# An antibody Fv against a helix-turn-helix DNA binding domain protein

An arginine stands at the centre of the site, on a target loop just after a cysteine-rich stretch, and both antibody chains reach toward it. The target is a helix-turn-helix DNA binding domain protein, and the binder is an Fv made of VH and VL. The structures and binding changes described here all come from computation, with nothing measured experimentally.

Target sequence: MTAPNYRHARDIPDTVFLHAVFAGQRAMHGAAMRQDVTRLLGGLPADAPVPAAEVPGVPWKVVVAKFRRVAGRGLVDGCDCGCRGDWELTNKGRRILLIATILDTVVWCAQ

Starting design: VH: QVQLQESGPGLVAPSQSLSITCTVSGFSLTNYNVNWVRQPPGKGLEWLGMINFEGGTGYNSALKSRLSISKDNSKSQVFLKMNSLHTDDTARYYCAREKGFTMDYWGQGTTVTVSS VL: DIVLTQSPASLSASVGETVTITCRASGNIGKRLAWYQQKQGKSPQLLVYYASNLADGVPSRFSGSGSGTQYSLKINSLQPDDFGSYYCQHSKGKITFGGGTKLEIK

Co-folded model of the target and the binder:
């Protein structure tokens, strides 16, 4: 497994990010908390005993910036204040993730 | 085992400050957010504020000018301070661990009475 | 901020009855709603999260439902241990509680 090296929000692909939000919601009573998403993007469990600030290759400030970018596009809904960082996928975000998953499956099967 | 326990002063005079300590075990304050909730006698639950894993805070807007939440990760302690107490601040004060949109573990609460 | 209005404020019922408590939000909250039980003199305990999911250890006679602005907690076949207060809760950046419903034995 290749370790991530995200330096800017744009370095995190949308489908990778939205999948991490989805997984965080399933793990944590319906919310993707930004600390949990940071761990998930680093290949760790959402509740891993690793501080979010220490997840290799996934700077948590980059994760916060990505949340803001995708929220501006209506893909997630949550707190923009930096206090709780509680997020979830919108219906639009779920549709984009579903479509991307289907396209990846179709491309793989056509090869 | 996840545990939270509040410790506070019991009785405090009006205009003074309240300090409550929440001591946690079974989880790390670097991994989980903690919320403060109070309940006046015979009344409902009121959220006071929270502190996140980084030390960032959020507060109930009506109480923000009087509240301060801090923590010491190495001691597994979260601190609530409330200034300029009124008799209306008489309540049972809880700390609770956040799990997503919920609070899954609560302390037993500590009662604070504001009376002259 | 979102306001949660619970009804009824109090309710009397007998063991074995089925009751429903409602929580209405002032705006669409997207199923970001939890239910808590608080027995007299005790701390609140989580019952339901994300509108309809039971927390670990909660008996199946409890069920949550709803979407948008309207949510319900249903308790089938009331047991003596079910009497107490019930609160709904919403979260988005800040946390909001409903005013509570006191469930008393008839």
């Amino acid at each position: 497994m290749t370790a991530p090296n995200y330096r800017h929000a744009r370095d995190i692909p949308d489908t990778v990010f939205l999948h991490a939000v989805f997984a965080g919601q399933r793990a944590m009573h319906g919310a993707a908390m930004r600390q949990d998403v940071t761990r998930l993007l680093g290949g760790l469990p959402a509740d891993a005993p690793v501080p979010a600030a220490e997840v290799p290759g996934v700077p948590w400030k980059v994760v916060v910036a990505k949340f803001r970018r995708v929220a501006g596009r209506g893909l997630v809904d949550g707190c923009d204040c930096g206090c709780r960082g509680d997020w979830e996928l919108t219906n639009k975000g779920r549709r984009i993730l579903l479509i991307a998953t289907i396209l990846d499956t179709v491309v793989w099967c056509a090869q | 085992q996840v545990q939270l326990q509040e410790s506070g002063p019991g009785l405090v005079a009006p205009s003074q400050s309240l300090s409550i300590t929440c001591t946690v075990s079974g989880f790390s304050l670097t991994n989980y957010n903690v919320n403060w909730v109070r309940q006046p006698p015979g009344k409902g639950l009121e959220w006071l504020g929270m502190i996140n894993f980084e030390g960032g805070t959020g507060y109930n807007s009506a109480l923000k000018s009087r509240l301060s939440i801090s923590k010491d990760n190495s001691k597994s302690q979260v601190f609530l301070k409330m200034n300029s107490l009124h008799t209306d601040d008489t309540a049972r004060y809880y700390c609770a661990r956040e799990k997503g949109f919920t609070m899954d573990y609560w302390g037993q609460g500590t009662t604070v009475t504001v009376s002259s | 901020d979102i306001v949660l209005t619970q009804s009824p404020a109090s309710l009397s019922a007998s063991v074995g009855e089925t009751v429903t408590i409602t929580c209405r939000a002032s705006g669409n909250i997207g199923k970001r709603l939890a239910w808590y039980q608080q027995k007299q003199g005790k701390s609140p305990q989580l019952l339901v999260y994300y509108a309809s999911n039971l927390a670990d250890g909660v008996p199946s006679r409890f069920s949550g439902s709803g979407s948008g602005t309207q949510y319900s907690l249903k308790i089938n076949s009331l047991q003596p241990d079910d009497f107490g207060s019930y609160y709904c809760q919403h979260s988005k950046g800040k946390i909001t509680f409903g005013g509570g419903t006191k469930l008393e034995i008839k």

Numbering is sequential along each chain and follows no antibody scheme. Binder residues carry VH or VL, and unprefixed residues belong to the target. The central arginine is R84. Around it lie an acidic patch (D77, D86, E88), a loop running from M28 to A31, and a helix bearing R34, Q35 and R39. Each variant is made from, and compared with, the incumbent, the best design so far.

## The charged rim and the loop beside it

The first variant replaces K with N at position 92 of VL, and is predicted to be damaging. In CDR-L3, VL K92 forms a salt bridge with D77 and lies against G78, whereas asparagine holds no lasting contact. The shorter, neutral side chain probably lacks the reach and charge this acidic edge favors. The starting design remains the incumbent.

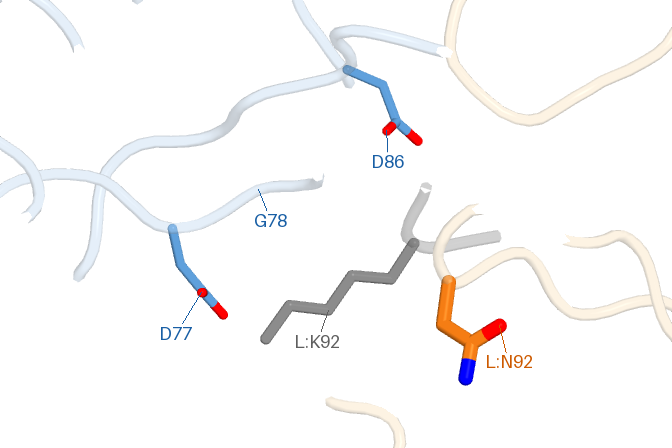
VL K to N at position 92 near D77, G78 and D86, with the old side chain gray, the new one orange and target residues blue. Each close-up shows one of several predicted models, with close polar atoms joined by dashes; the text goes by what most predictions agree on, which may be fewer bonds.

Two replacements together, N to D at position 31 of VH and S to G at position 91 of VL, are predicted to be tolerated, with no real gain. VH D31 trades hydrogen bonds to R39 and the A48 backbone for a salt bridge with R39 and a backbone bond to Q35. VL G91 loses the serine's bond to D86 but reaches R84 through its backbone. Gains and losses may cancel, and neither replacement is kept.

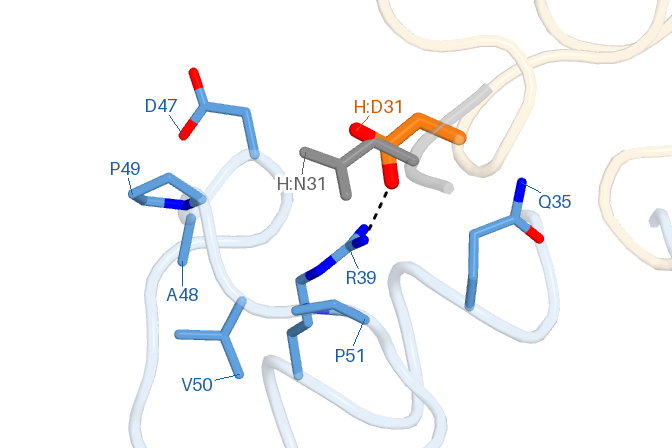
VH N to D at position 31, with Q35, R39, D47 and A48.

For K to W at position 99 of VH, the predicted effect is strongly negative. This CDR-H3 lysine rests against M28 and H29. With tryptophan, the complex has no reliable modelled arrangement, so there are no new contacts to read. A rigid indole may not fit where a flexible chain does.

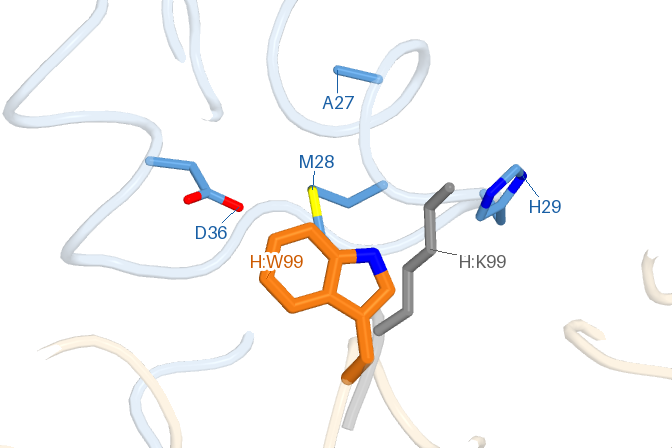
VH K to W at position 99, with A27, M28, H29 and D36.

Combining E to Y at position 54 of VH with R to N at position 32 of VL is predicted to be severely damaging. VH E54, in CDR-H2, pairs with R34 and touches W60, while tyrosine offers only a hydrogen bond to R34. VL R32, in CDR-L1, forms salt bridges with D77 and E88, and asparagine makes no persistent contact. Charge pairing disappears on both flanks, a plausible cause that cannot be assigned to either replacement alone.

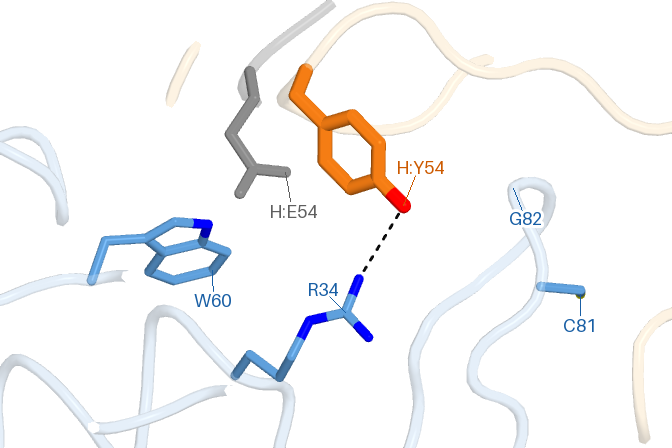
VH E to Y at position 54, with R34, W60 and G82.

## CDR-H3 and its neighbours

G to R at position 58 of VH, together with G to A at position 100 of VH, has a strongly negative predicted effect. VH G58 only grazes C83, while VH G100 hydrogen-bonds to R84 through its backbone. The variant cannot be placed on the target with confidence. Either new side chain could crowd the interface or disturb a backbone shape that glycine permits.

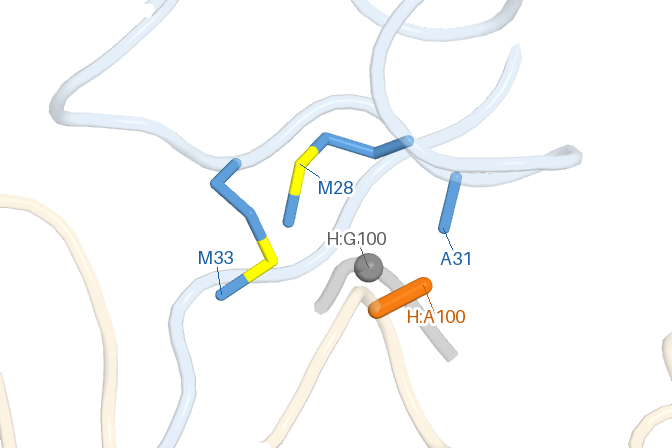
VH G to A at position 100, with M28, A31 and M33.

Shortening E to D at position 98 of VH is predicted to be highly damaging. The glutamate forms a salt bridge with R84, but aspartate makes no stable contact with the target. Since the charge is unchanged, reach is the likely issue: with one methylene less, the carboxylate apparently falls short of the arginine.

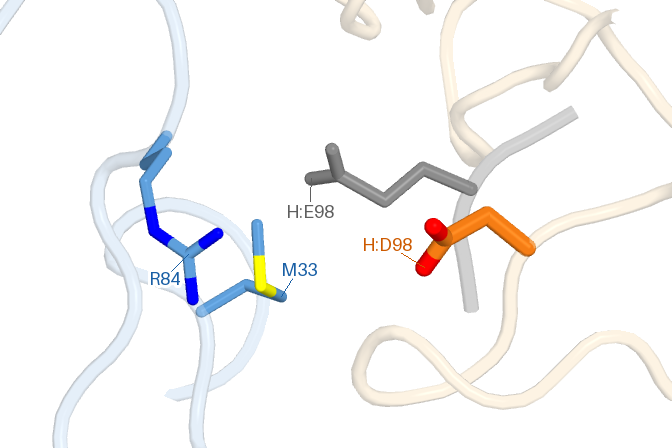
VH E to D at position 98, with M33 and R84.

The predicted effect of F to K at position 101 of VH is large and negative. The phenylalanine sits against G30, A31 and D86, and the lysine variant yields no trustworthy complex. Although D86 might seem a partner for lysine, this spot probably prefers a nonpolar side chain, because burying a charge against glycine and alanine is costly.

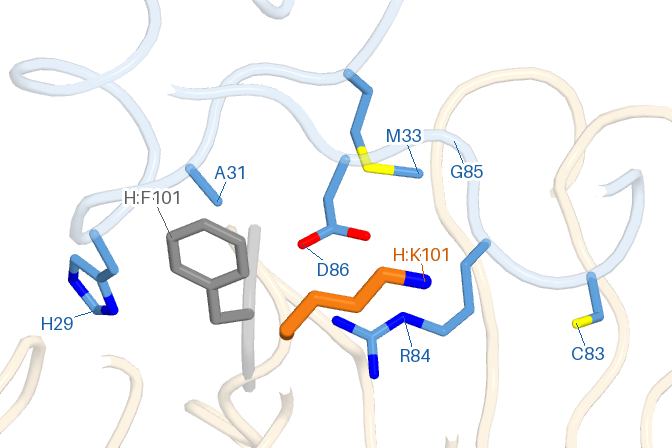
VH F to K at position 101, with H29, A31, R84 and D86.

With T to I at position 102 of VH, the predicted effect is negative. Threonine both touches H29 and hydrogen-bonds to it, whereas isoleucine keeps only the touch. VH N31 also loosens from R39 and A48. A new salt bridge from VH K99 to D36 does not compensate, which suggests that the hydroxyl matters.

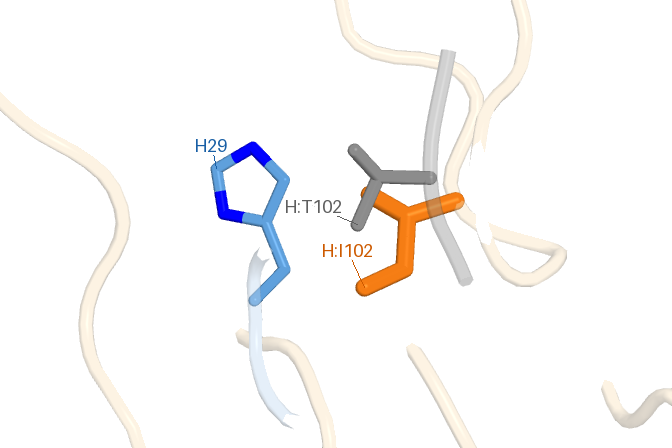
VH T to I at position 102, beside H29.

## The VL tyrosines

Y to S at position 49 of VL is predicted to be very damaging. This framework tyrosine lies against H29, and serine no longer holds that contact. VH K99 also leaves H29, and VH F101 leaves G30. The ring seems to help seat the whole target loop between the chains.

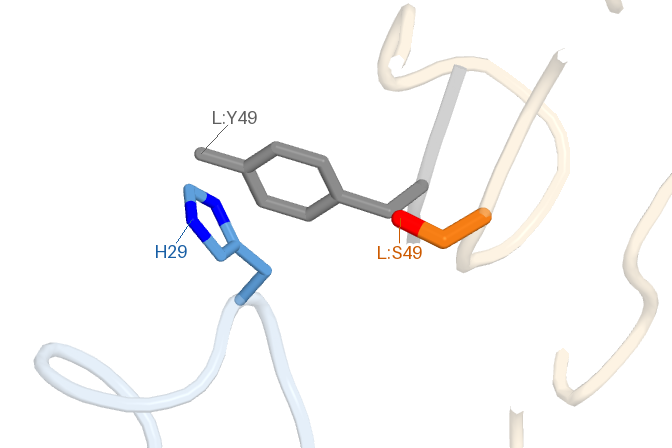
VL Y to S at position 49, beside H29.

Next door, Y to F at position 50 of VL is predicted to be damaging. This CDR-L2 tyrosine covers G30 and hydrogen-bonds to E88, while phenylalanine only brushes them. VL R32 also shifts from D77 to D86. The hydroxyl may help hold the ring in place beside the acidic patch. The starting design is still the incumbent.

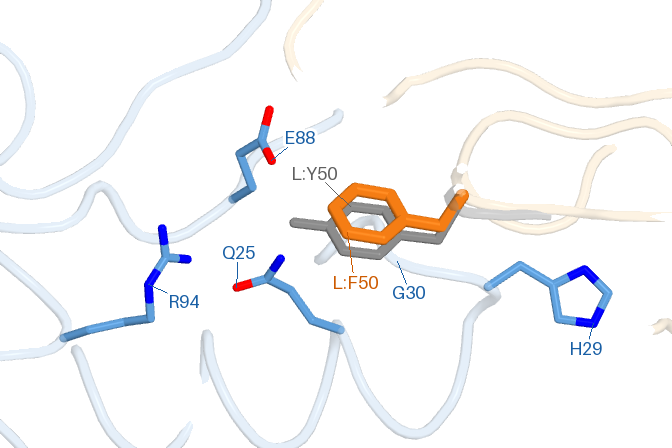
VL Y to F at position 50, with H29, G30 and E88.

## CDR-H2 and the H29 loop

The pair M to V at position 50 of VH and F to V at position 53 of VH is predicted to be advantageous. VH V50 keeps the methionine's contact with R84 but gives up C83, and VH V53 keeps Q35 but gives up A52. Meanwhile CDR-H1 gains hydrogen bonds, from the VH T30 backbone to R39 and from VH N31 to the D47 backbone, and VH Y32 meets M28. Smaller side chains may let this loop settle closer, though neither valine can be credited alone. Both are carried forward in the new incumbent.

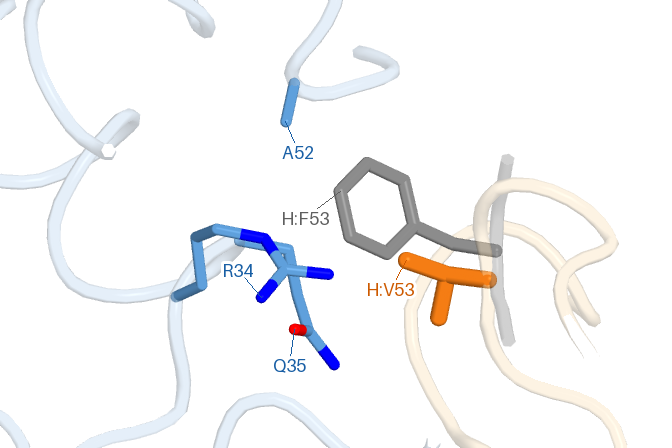
VH F to V at position 53, with R34, Q35 and A52.

Y to S at position 49 of VL, repeated on this background, again has a strongly negative predicted effect. Serine makes only glancing contact with H29, and VH N31 loses its bonds to the D47 and A48 backbones. The valines evidently do not make up for the missing ring.

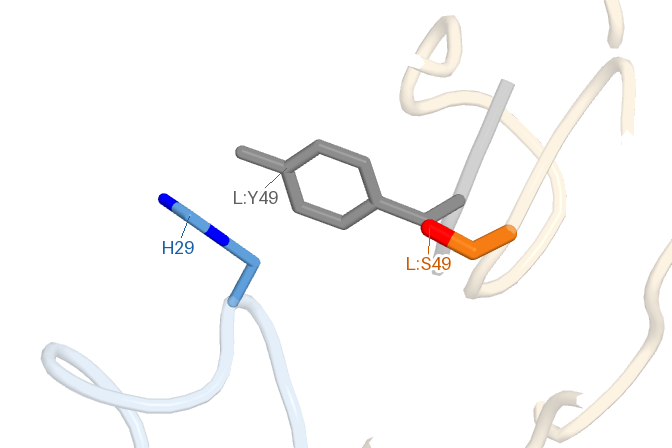
VL Y to S at position 49, shown with H29.

For F to L at position 101 of VH, the predicted effect is positive. In the incumbent, phenylalanine touches G30, A31, D86 and E88. Leucine keeps G30 and A31, leaves the acidic residues, and gains a hydrogen bond between its backbone and that of H29. VH T102 and VL Y50 also close in on the loop. Unlike lysine, leucine stays nonpolar, and its smaller size probably allows a snugger fit than the ring does. It joins the valines in the incumbent.

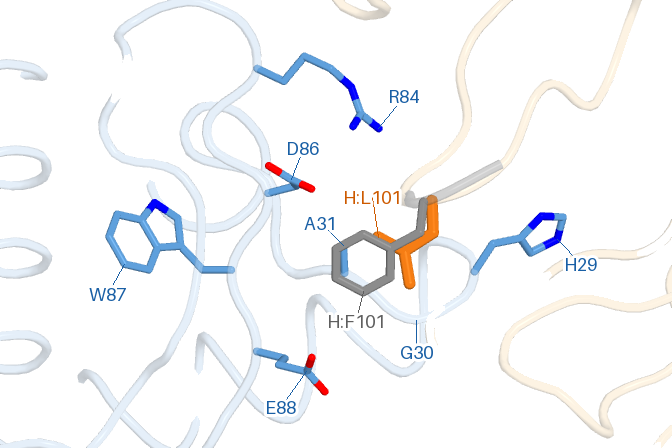
VH F to L at position 101, with H29, G30, A31, D86 and E88.

## The VL face

G to R at position 93 of VL is predicted to be tolerated, leaving matters about level. The glycine backbone bonds to R84 and D86. Arginine keeps the D86 bond and adds contact with C79, but the R84 bond goes, as does the one from VL Y50 to E88. There appears to be room for a side chain but no net benefit, so glycine stays.

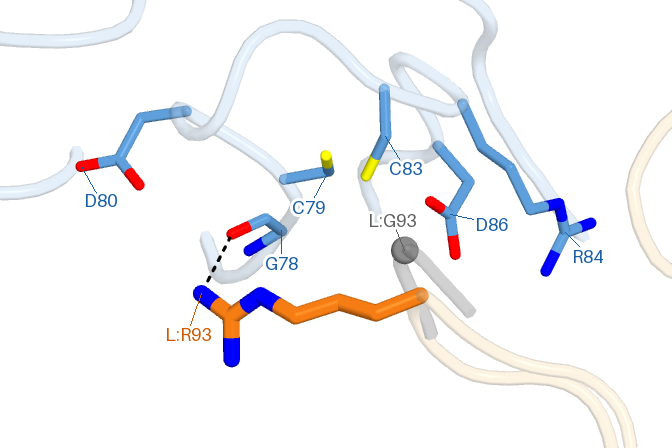
VL G to R at position 93, with C79, R84 and D86.

Y to R at position 49 of VL is predicted to be severely damaging. Arginine fails to stay against H29, and the backbone bond between VH L101 and H29 is lost too. Taken with serine, this suggests that a long side chain is no substitute for a ring here.

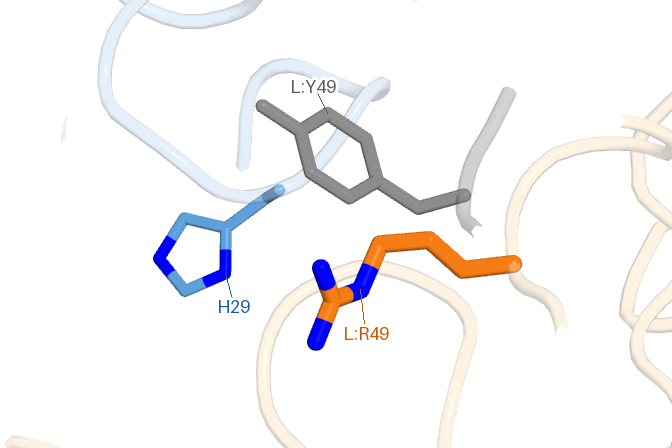
VL Y to R at position 49, beside H29.

Trimming I to G at position 95 of VL has a negative predicted effect. This CDR-L3 isoleucine rests against R84, which glycine scarcely reaches. VH N33 and VH N35 gain hydrogen bonds to R84, but VH G100 loses its own, and VH L101 slips from H29 and G30. The isoleucine probably braces the arginine in a position that suits CDR-H3.

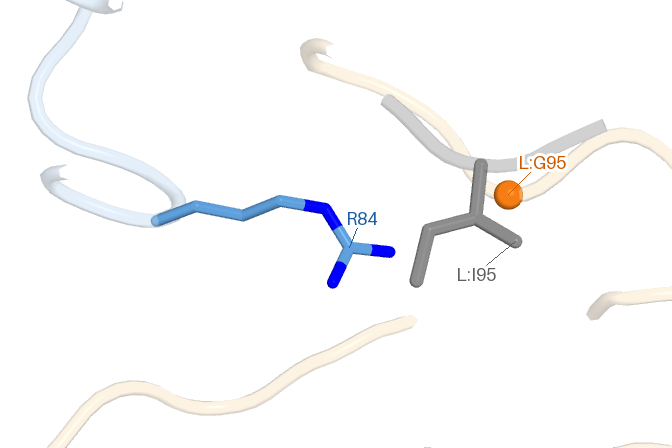
VL I to G at position 95, beside R84.

Together, E to H at position 54 of VH and R to I at position 32 of VL are predicted to be highly damaging. VH H54 touches W60 but loses the salt bridge with R34. VL R32 pairs with D86 and E88 in this incumbent, and isoleucine only skims E88. The same two positions have again changed together, so lost charge pairing is a likely cause, but their shares remain unknown.

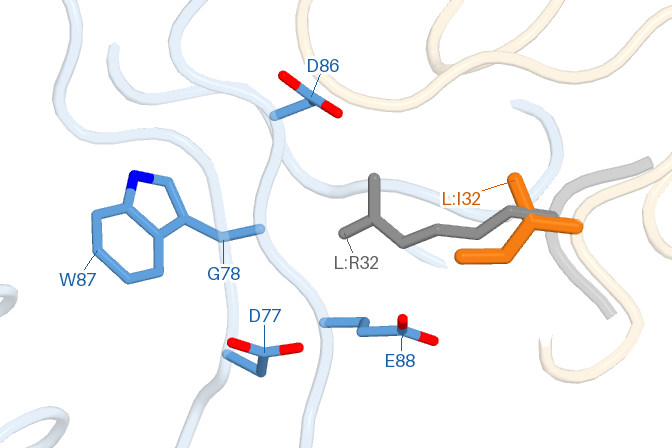
VL R to I at position 32, with D77, D86 and E88.

Y to F at position 49 of VL is predicted to be tolerated, with essentially no change. Phenylalanine lies against H29 as tyrosine does. Set beside serine and arginine, this points to the aromatic ring as the useful feature and the hydroxyl as dispensable. The incumbent keeps its tyrosine.

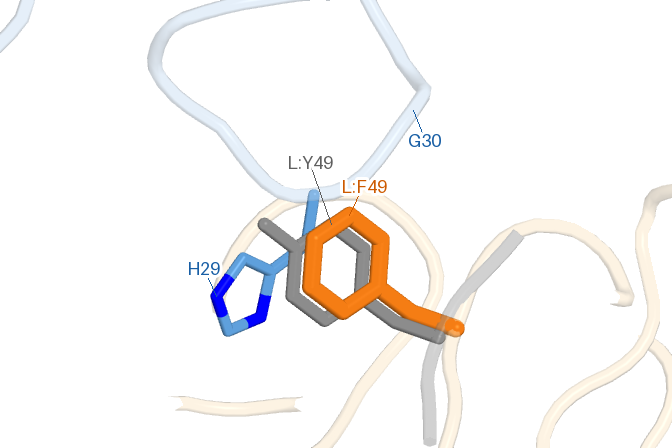
VL Y to F at position 49, with H29 and G30.

## The resulting complex

The best design carries three replacements, all in VH: M to V at position 50, F to V at position 53 and F to L at position 101. Its modelled interface is confident, and its predicted binding is far better than that of the starting design.

Final design: VH: QVQLQESGPGLVAPSQSLSITCTVSGFSLTNYNVNWVRQPPGKGLEWLGVINVEGGTGYNSALKSRLSISKDNSKSQVFLKMNSLHTDDTARYYCAREKGLTMDYWGQGTTVTVSS VL: DIVLTQSPASLSASVGETVTITCRASGNIGKRLAWYQQKQGKSPQLLVYYASNLADGVPSRFSGSGSGTQYSLKINSLQPDDFGSYYCQHSKGKITFGGGTKLEIK

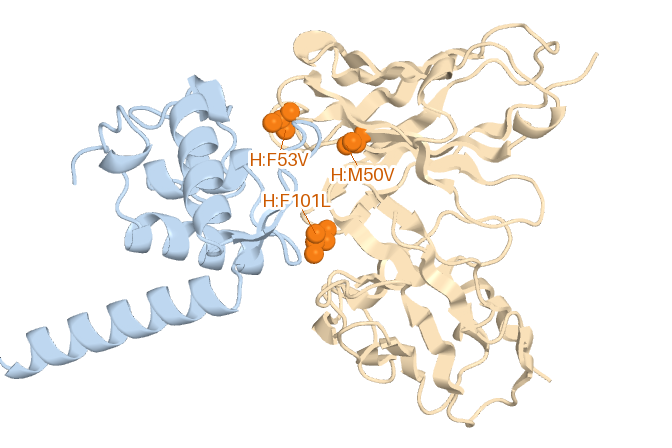
The whole final complex, with the target pale blue, the binder pale orange and side chains that differ from the start as orange spheres.

## What this target wants

The predictions favor enclosing R84, with a full-length glutamate at VH 98 for the salt bridge and nonpolar bulk at VL 95 for support. Around the H29 loop, they favor an aromatic ring at VL 49, tyrosine at VL 50, threonine at VH 102, lysine over tryptophan at VH 99, and leucine over phenylalanine at VH 101. In CDR-H2, they prefer valines at VH 50 and VH 53, tested only as a pair.

At the rim, they favor complementary charges: VL K92 facing D77 and, on evidence from paired replacements only, VL R32 facing D86 and E88 with VH E54 facing R34. They argue against shortening VH E98, putting lysine at VH 101, removing the ring at VL 49 or the hydroxyls at VL 50 and VH 102, and filling both glycines at VH 58 and VH 100.